# Side-chain changes in a nanobody designed against an EndoU domain protein

The target was an EndoU domain-containing protein from the Terrabacteria group, and the sequence used may represent a single domain. The site lay almost entirely on loops, which offered aromatic side chains, polar groups and exposed backbone.

Target sequence: MLDKKGMEHILTRHHPNYWDGSVKKTQSFFDSSMSVDDVQSAIGQVMRQNRDTLVQRGSQGMYQIRGNVNGVDYVLGMNRGRVGQFYPESP

Starting nanobody (VHH) sequence: QLQLVESGGGLVQAGGSMRLSCAASGFISNYLVGWHRQAPGKQRELVAKIFDESTGYDDSVKGRFTISRDNTKNTVYLQMNSLKVEDTAVYYCAAVYVKTHGAPLYWGQGTQVTVSS

This is the structural model for those sequences.
Amino acid sequence: MLDKKGMEHILTRHHPNYWDGSVKKTQSFFDSSMSVDDVQSAIGQVMRQNRDTLVQRGSQGMYQIRGNVNGVDYVLGMNRGRVGQFYPESP
Amino acid sequence: QLQLVESGGGLVQAGGSMRLSCAASGFISNYLVGWHRQAPGKQRELVAKIFDESTGYDDSVKGRFTISRDNTKNTVYLQMNSLKVEDTAVYYCAAVYVKTHGAPLYWGQGTQVTVSS
Repeated sequence: MLDKKGMEHILTRHHPNYWDGSVKKTQSFFDSSMSVDDVQSAIGQVMRQNRDTLVQRGSQGMYQIRGNVNGVDYVLGMNRGRVGQFYPESP
Repeated sequence: QLQLVESGGGLVQAGGSMRLSCAASGFISNYLVGWHRQAPGKQRELVAKIFDESTGYDDSVKGRFTISRDNTKNTVYLQMNSLKVEDTAVYYCAAVYVKTHGAPLYWGQGTQVTVSS
């Protein structure tokens, strides 16, 4: 499940236009031209690419899935059935 | 490796103005640049950010602070107006390249801003 707080968390960490100054050793940012809708669509596409894993794991624990959207690899983090992380990954 | 050097800090009376500069050792195109501040005993907080033409501000400084950049000089500025005692802090410039993933966040050494009543 992706809710408003989850989306807000993703954007403030990983979108250049919404970054809240969160400090990490390294940073991964979406392309700045991506709209909020584009990010949401990319999340949906990664989830569809991993349907079997999502069905098998359901709302149990914390895990990551990976997908490719428009040539970019993404990591999507699940925590007890909620989407908690989404960011691009280096090839 | 990008190096950042802040300047322009000092002592100013409340209600006054000051401009901070963040000079970069290389091109700052495609960098997200932020001004952060850290008051004694507090955590460092983002005050203003700029990427390309997009800017953002913490609510505590909106309408008083303006971030801008000059790519030809590889410099980012923070214009601070209507300064308050609460703005007293060490101000740090930070930058990260946004066209690659997993890029490091670079920091300057900071410049002290002291606002006296």

All structures and outcomes here reflect a computed view of the interface, not laboratory measurements. Residues are numbered sequentially along each chain, not by an antibody scheme.

In the starting design, the binder's CDR1, CDR2 and framework gathered around target Trp19, while CDR3 ran past target Gln27 to Asp31 and reached Pro88 to Ser90. Each mutant was made from, and compared with, the best design so far, called the baseline.

## 1. Lys49 to Phe and Ala103 to Val

With binder Lys49 changed to Phe and Ala103 to Val, predicted affinity decreased. Lys49, in CDR2, had lain against target Trp19 and hydrogen-bonded to its backbone, while Ala103, in CDR3, had made a backbone-to-backbone hydrogen bond with target Gln27. The mutant could not be placed reliably, and the two effects could not be separated.

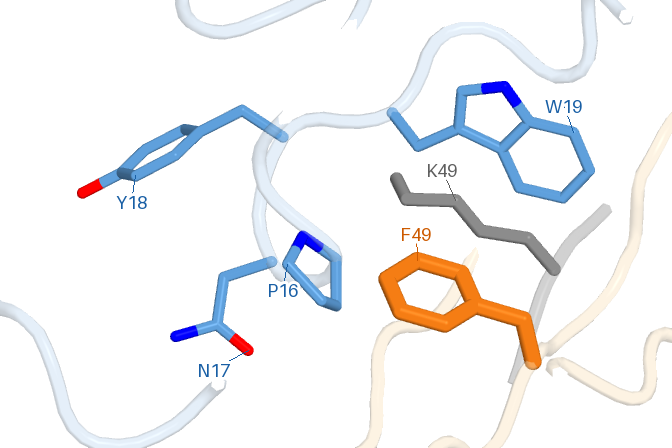
Binder Lys49 to Phe, with the old side chain in gray, the new one in orange and target Pro16 through Trp19 in blue. Dashes in these pictures mark polar contacts in a single prediction; the text goes by what most predictions agree on, which may be fewer bonds.

## 2. Lys49 to Thr

The Lys49 to Thr mutant was expected to bind less tightly than the baseline. Its position on the target was uncertain. Threonine can donate a hydrogen bond, but is probably too short to reach the target Trp19 backbone as lysine had.

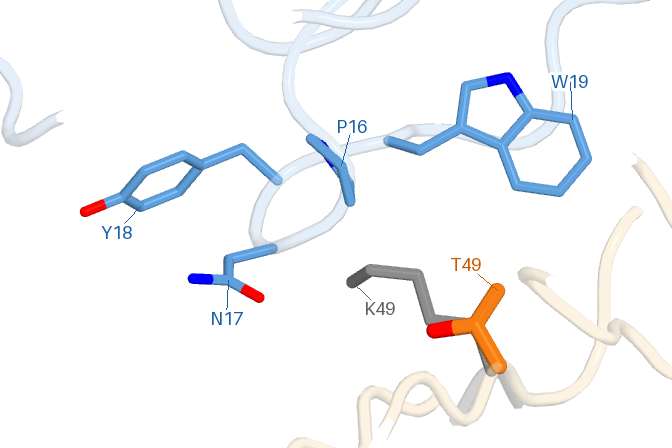
Binder Lys49 to Thr beside target Pro16 through Trp19.

## 3. Lys49 to Asp

Changing Lys49 to Asp weakened predicted binding. No dependable complex emerged. Aspartate is short and negatively charged, so it plausibly offered neither lysine's packing against target Trp19 nor a donor for that residue's backbone carbonyl.

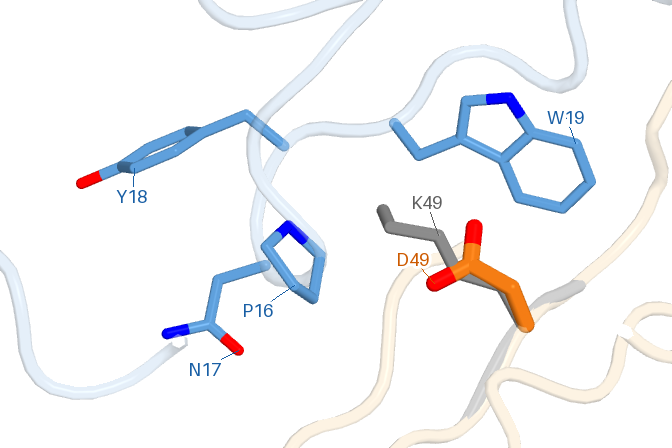
Binder Lys49 to Asp, laid onto the baseline pose, near target Pro16 through Trp19.

## 4. Lys49 to Val

The computed affinity of the Lys49 to Val mutant fell. Its binding geometry was unresolved. Valine supplies hydrocarbon, as the lysine stem had against target Trp19, but its short, branched side chain has less reach and cannot form a hydrogen bond.

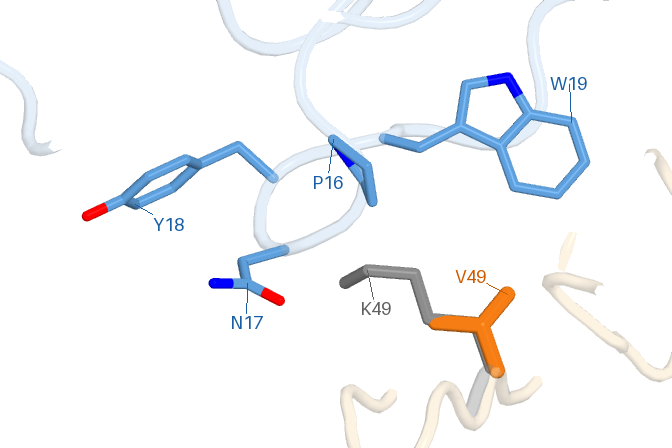
Binder Lys49 to Val, superimposed on the baseline pose, with target Pro16 through Trp19.

## 5. Leu32 to Val and Gly102 to Ser

The mutant combining Leu32 to Val with Gly102 to Ser was predicted to bind less tightly. Leu32, in CDR1, had rested on target Trp19 and Phe29, and the Gly102 backbone, in CDR3, had hydrogen-bonded to target Gln27 and Ser28. No trustworthy arrangement remained. Thinner aromatic packing or crowding of the CDR3 backbone could each have been responsible.

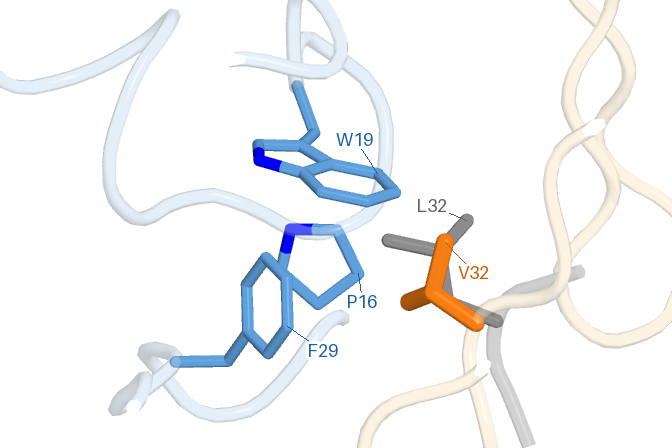
Binder Leu32 to Val among target Pro16, Trp19 and Phe29.

## 6. Phe51 to Asp and Pro104 to Glu

Together, Phe51 to Asp and Pro104 to Glu weakened modelled binding. Phe51, in CDR2, had contacted target Pro16 and Ser32, whereas Pro104, in CDR3, had only grazed target Lys25 and Thr26. The mutant lacked a well-defined placement. The lost aromatic ring, a looser loop or the added negative charges may have contributed.

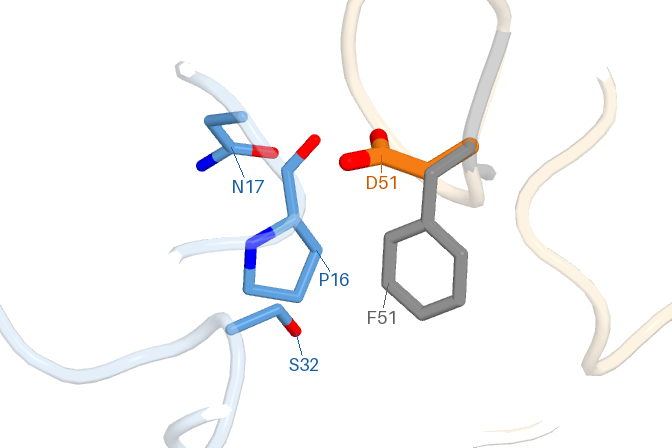
Binder Phe51 to Asp, laid onto the baseline pose, near target Pro16, Asn17 and Ser32.

## 7. His101 to Glu

Predicted affinity decreased when His101 was changed to Glu. This CDR3 histidine had lain along target Pro88, Glu89 and Ser90, with its backbone hydrogen-bonded to Ser90. The new contacts could not be established, although repulsion from target Glu89 was one possible cause.

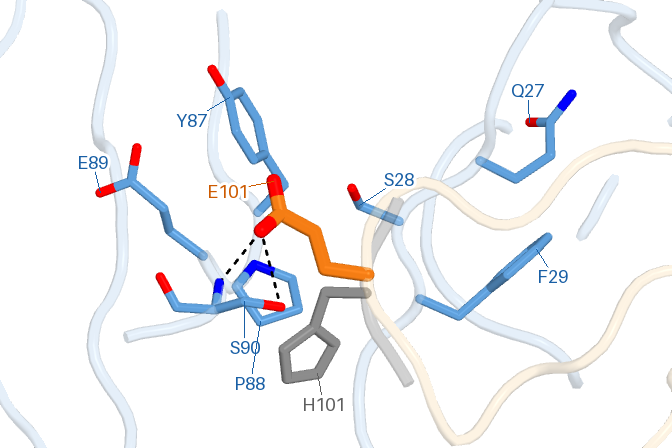
Binder His101 to Glu with target Gln27 through Phe29 and Tyr87 through Ser90.

## 8. Val96 to Gln

The Val96 to Gln mutant was expected to hold the target less tightly than the baseline. Val96, in CDR3, had nestled against target Gln27 and Phe29. The mutant's orientation was unclear, but a longer, polar side chain probably suited the phenylalanine ring less well than compact valine.

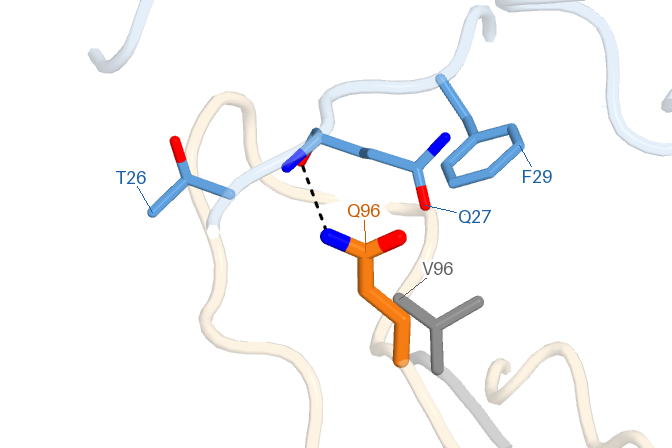
Binder Val96 to Gln beside target Thr26, Gln27 and Phe29.

## 9. Lys49 to Thr and Leu105 to Gln

The computed effect of Lys49 to Thr with Leu105 to Gln was weaker binding. Lys49 had engaged target Trp19, and Leu105, in CDR3, had made a hydrophobic contact with target Val23. No reliable complex was obtained. Because the threonine change was already unfavorable alone, the contribution of glutamine remained unknown.

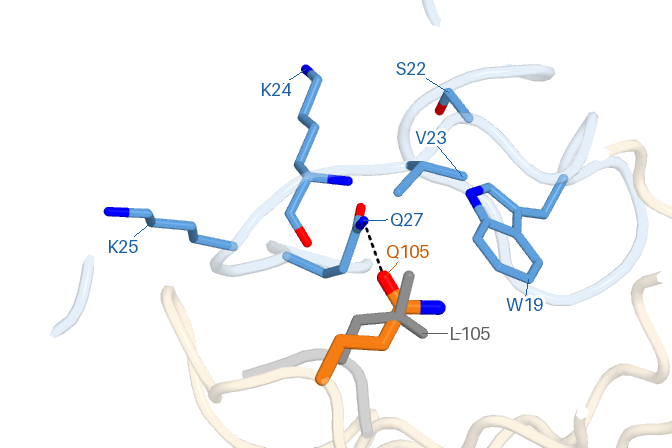
Binder Leu105 to Gln near target Trp19, Ser22 through Lys25, and Gln27.

## 10. Pro104 to Ala

The modelled affinity of the Pro104 to Ala mutant declined. It could not be positioned with confidence, and proline's marginal contact with target Lys25 and Thr26 did not explain the loss. The ring may instead have helped to hold CDR3 in shape.

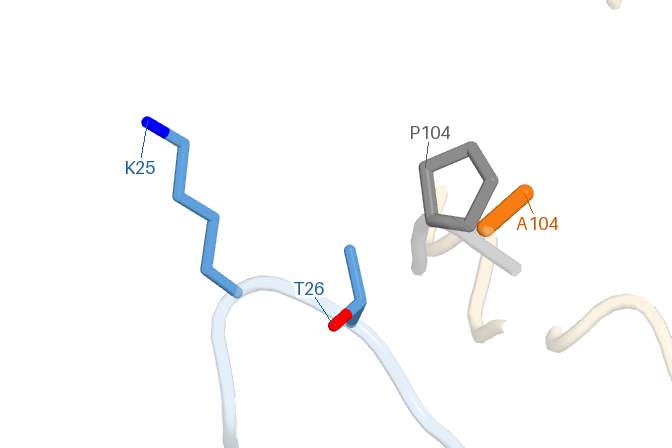
Binder Pro104 to Ala, superimposed on the baseline pose, with target Lys25 and Thr26.

## 11. Lys49 to Asn

The Lys49 to Asn mutant was predicted to bind less tightly than the baseline. Its interface was poorly defined. Asparagine carries a hydrogen-bond donor, but it is neutral and shorter than lysine, which suggested that polarity alone was insufficient beside target Trp19.

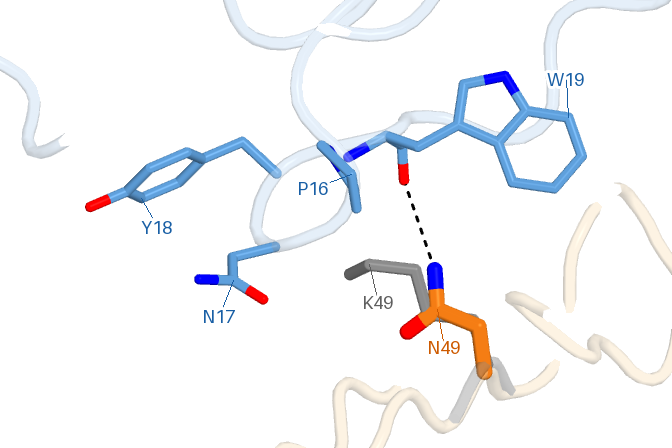
Binder Lys49 to Asn beside target Pro16 through Trp19.

## 12. Lys49 to Met

Changing Lys49 to Met weakened predicted binding. The binder again had no dependable placement. Methionine approaches lysine in length and could in principle lie against target Trp19, but it lacks the charged amine. Taken with the other replacements, this suggested that the position needed both reach and a positively charged donor.

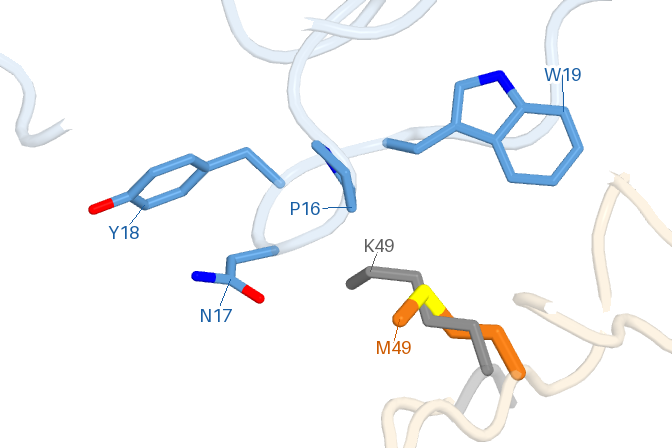
Binder Lys49 to Met with target Pro16 through Trp19.

## 13. His101 to Pro

The predicted affinity of the His101 to Pro mutant increased, and it replaced the starting design as the baseline. Like histidine, proline lay along target Pro88, Glu89 and Ser90 and hydrogen-bonded to Ser90 through its backbone. The unchanged contacts did not account for the gain. Proline restricts backbone rotation and may have held CDR3 closer to its bound shape.

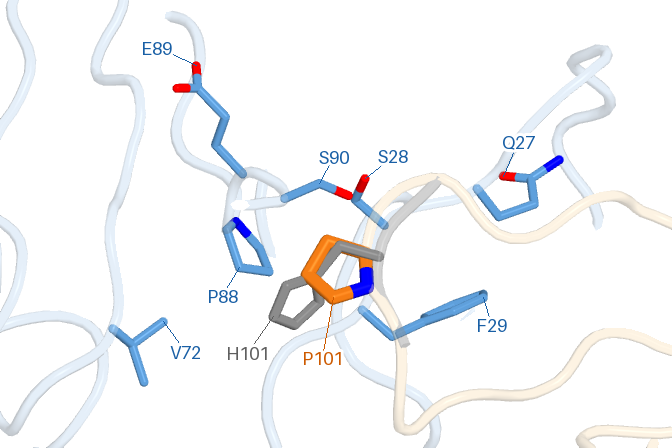
Binder His101 to Pro with target Gln27 through Phe29, Val72, and Pro88 through Ser90.

## 14. Thr100 to Ile

The Thr100 to Ile mutant was expected to bind less tightly than the new baseline. Both residues at this CDR3 position only brushed target Gln27, so the contacts offered no explanation. A small hydroxyl-bearing side chain may have suited the loop better than a hydrophobic one with little target surface to cover.

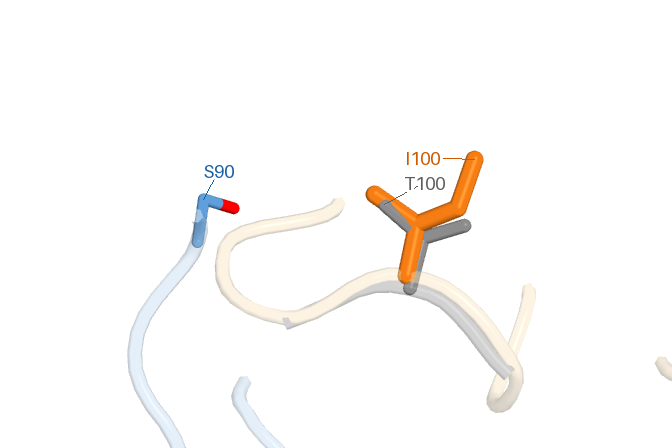
Binder Thr100 to Ile, shown with target Ser90.

## 15. Leu32 to Val

On its own, Leu32 to Val weakened computed binding. Valine kept the CDR1 contacts with target Trp19 and Phe29 and also met target Pro16, so an additional neighbor did not mean a better interface. The longer leucine probably filled the space beside the aromatic rings more completely.

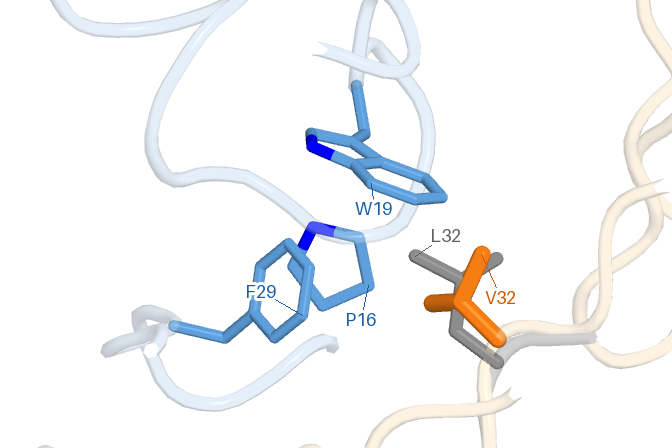
Binder Leu32 to Val beside target Pro16, Trp19 and Phe29.

## 16. Pro101 to Leu and Gly102 to Thr

With Pro101 changed to Leu and Gly102 to Thr, predicted affinity fell sharply. The original pair had linked two target segments through backbone hydrogen bonds, Pro101 to target Ser90 and Gly102 to target Gln27 and Ser28. No credible binding mode remained. Rigid proline followed by glycine may have allowed a turn that the bulkier pair disfavored, although neither change was tested alone.

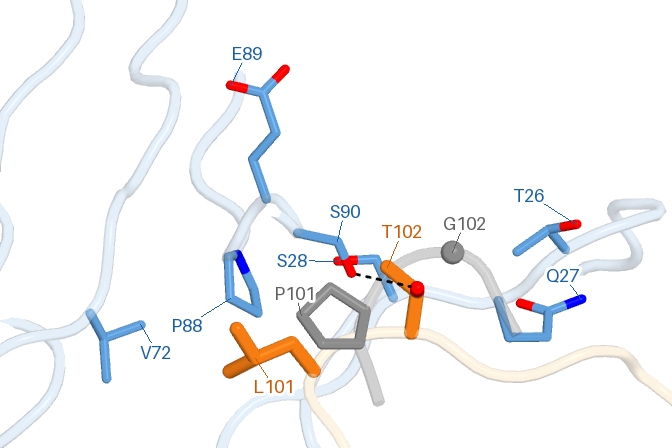
Binder Pro101 to Leu and Gly102 to Thr with target Thr26 through Ser28 and Pro88 through Ser90.

## 17. Lys49 to Thr and Pro104 to Asp

The mutant carrying Lys49 to Thr and Pro104 to Asp was expected to bind far less tightly. In this baseline, Lys49 had leaned on target Trp19, and Pro104 had skimmed target Lys25 and Thr26. The mutant's contacts were indeterminate. Both positions had been sensitive to single changes, so lost packing and a looser CDR3 may both have mattered.

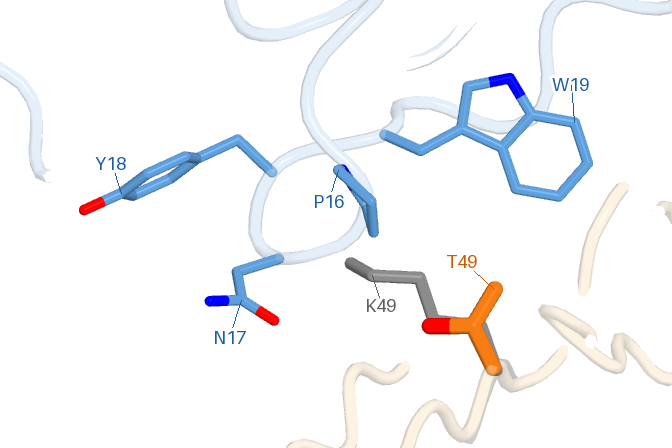
Binder Lys49 to Thr near target Pro16 through Trp19.

## 18. Ala103 to Ser

Changing Ala103 to Ser strengthened predicted binding, and serine joined Pro101 in the baseline. The main-chain hydrogen bond to target Gln27 persisted, and no new contact explained the gain. Since this CDR3 position engaged the target through its backbone, a polar side chain may simply have been better suited to the surrounding water.

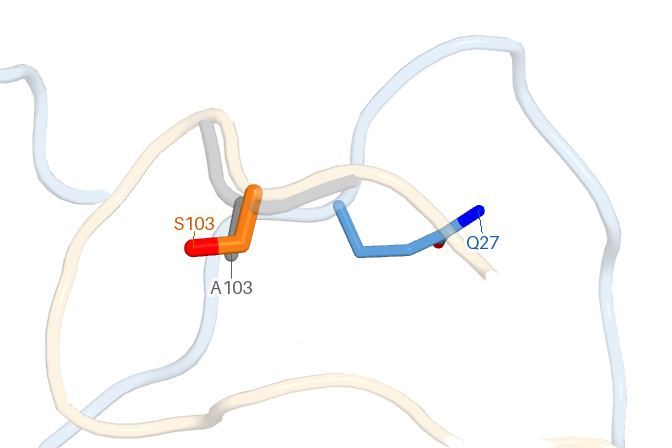
Binder Ala103 to Ser beside target Gln27.

## 19. Phe51 to Tyr and Ser103 to Lys

With Phe51 changed to Tyr and Ser103 to Lys, modelled affinity increased, and both changes were kept. Tyr51 preserved the packing against target Pro16 and Ser32, and Lys103 preserved the backbone pairing with target Gln27. Elsewhere, binder Lys49 gained contact with target Asn17, and binder Pro101 with target Ser28.

The tyrosine hydroxyl may have suited the polar edge of the site, and lysine may have complemented the site's acidic residues. Neither change could be credited separately.

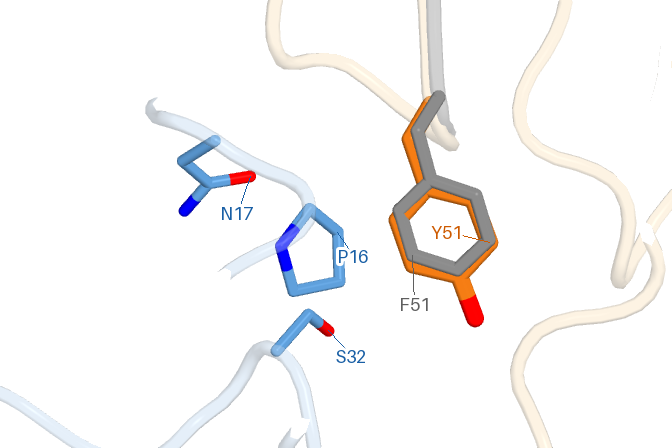
Binder Phe51 to Tyr with target Pro16, Asn17 and Ser32.

## The best design and what the target favors

The best design came from mutant 19 and differed from the start by Phe51 to Tyr, His101 to Pro and Ala103 to Lys. Its predicted binding was far better than that of the starting design, although confidence in the modelled interface was moderate.

Final sequence: QLQLVESGGGLVQAGGSMRLSCAASGFISNYLVGWHRQAPGKQRELVAKIYDESTGYDDSVKGRFTISRDNTKNTVYLQMNSLKVEDTAVYYCAAVYVKTPGKPLYWGQGTQVTVSS

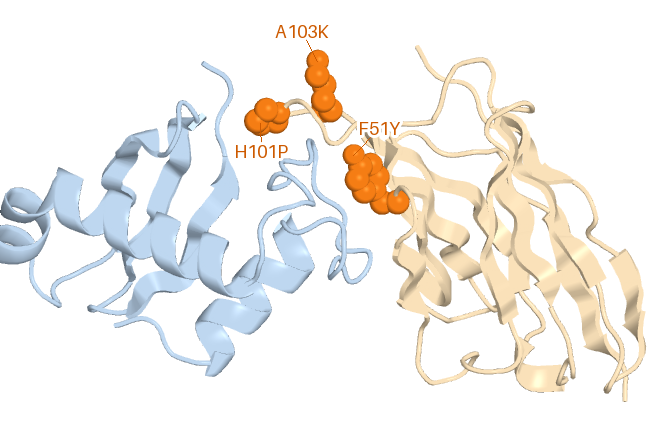
The whole final complex, with the target in pale blue, the binder in pale orange and the side chains that differ from the start as orange spheres.

The predictions favored hydrophobic cover for target Trp19 and Phe29. In the final model, binder Leu32 touched both, Leu46 and Leu105 met the tryptophan, and Val96 and Val98 met the phenylalanine. In CDR2, they favored lysine at position 49, which lay along target Asn17 through Trp19 and hydrogen-bonded to the Trp19 backbone. An aromatic ring at binder position 51 covered target Pro16 and Ser32, and binder Ser54 hydrogen-bonded to target Asn17.

In CDR3, backbone shape appeared central. The favored loop had Pro101, Gly102 and a polar residue at position 103, whose main chain bonded to target Gln27, Ser28 and Ser90. It also retained Thr100 and Pro104, despite their slight contacts, and Lys99, which formed a salt bridge with target Asp31 but was never varied.

The predictions argued against replacing binder Lys49, shortening Leu32, or introducing glutamine at position 96, isoleucine at 100, glutamate at 101 or alanine at 104. Side chains at position 102, aspartate at 51 and glutamine at 105 also warranted caution, although they appeared only in double mutants.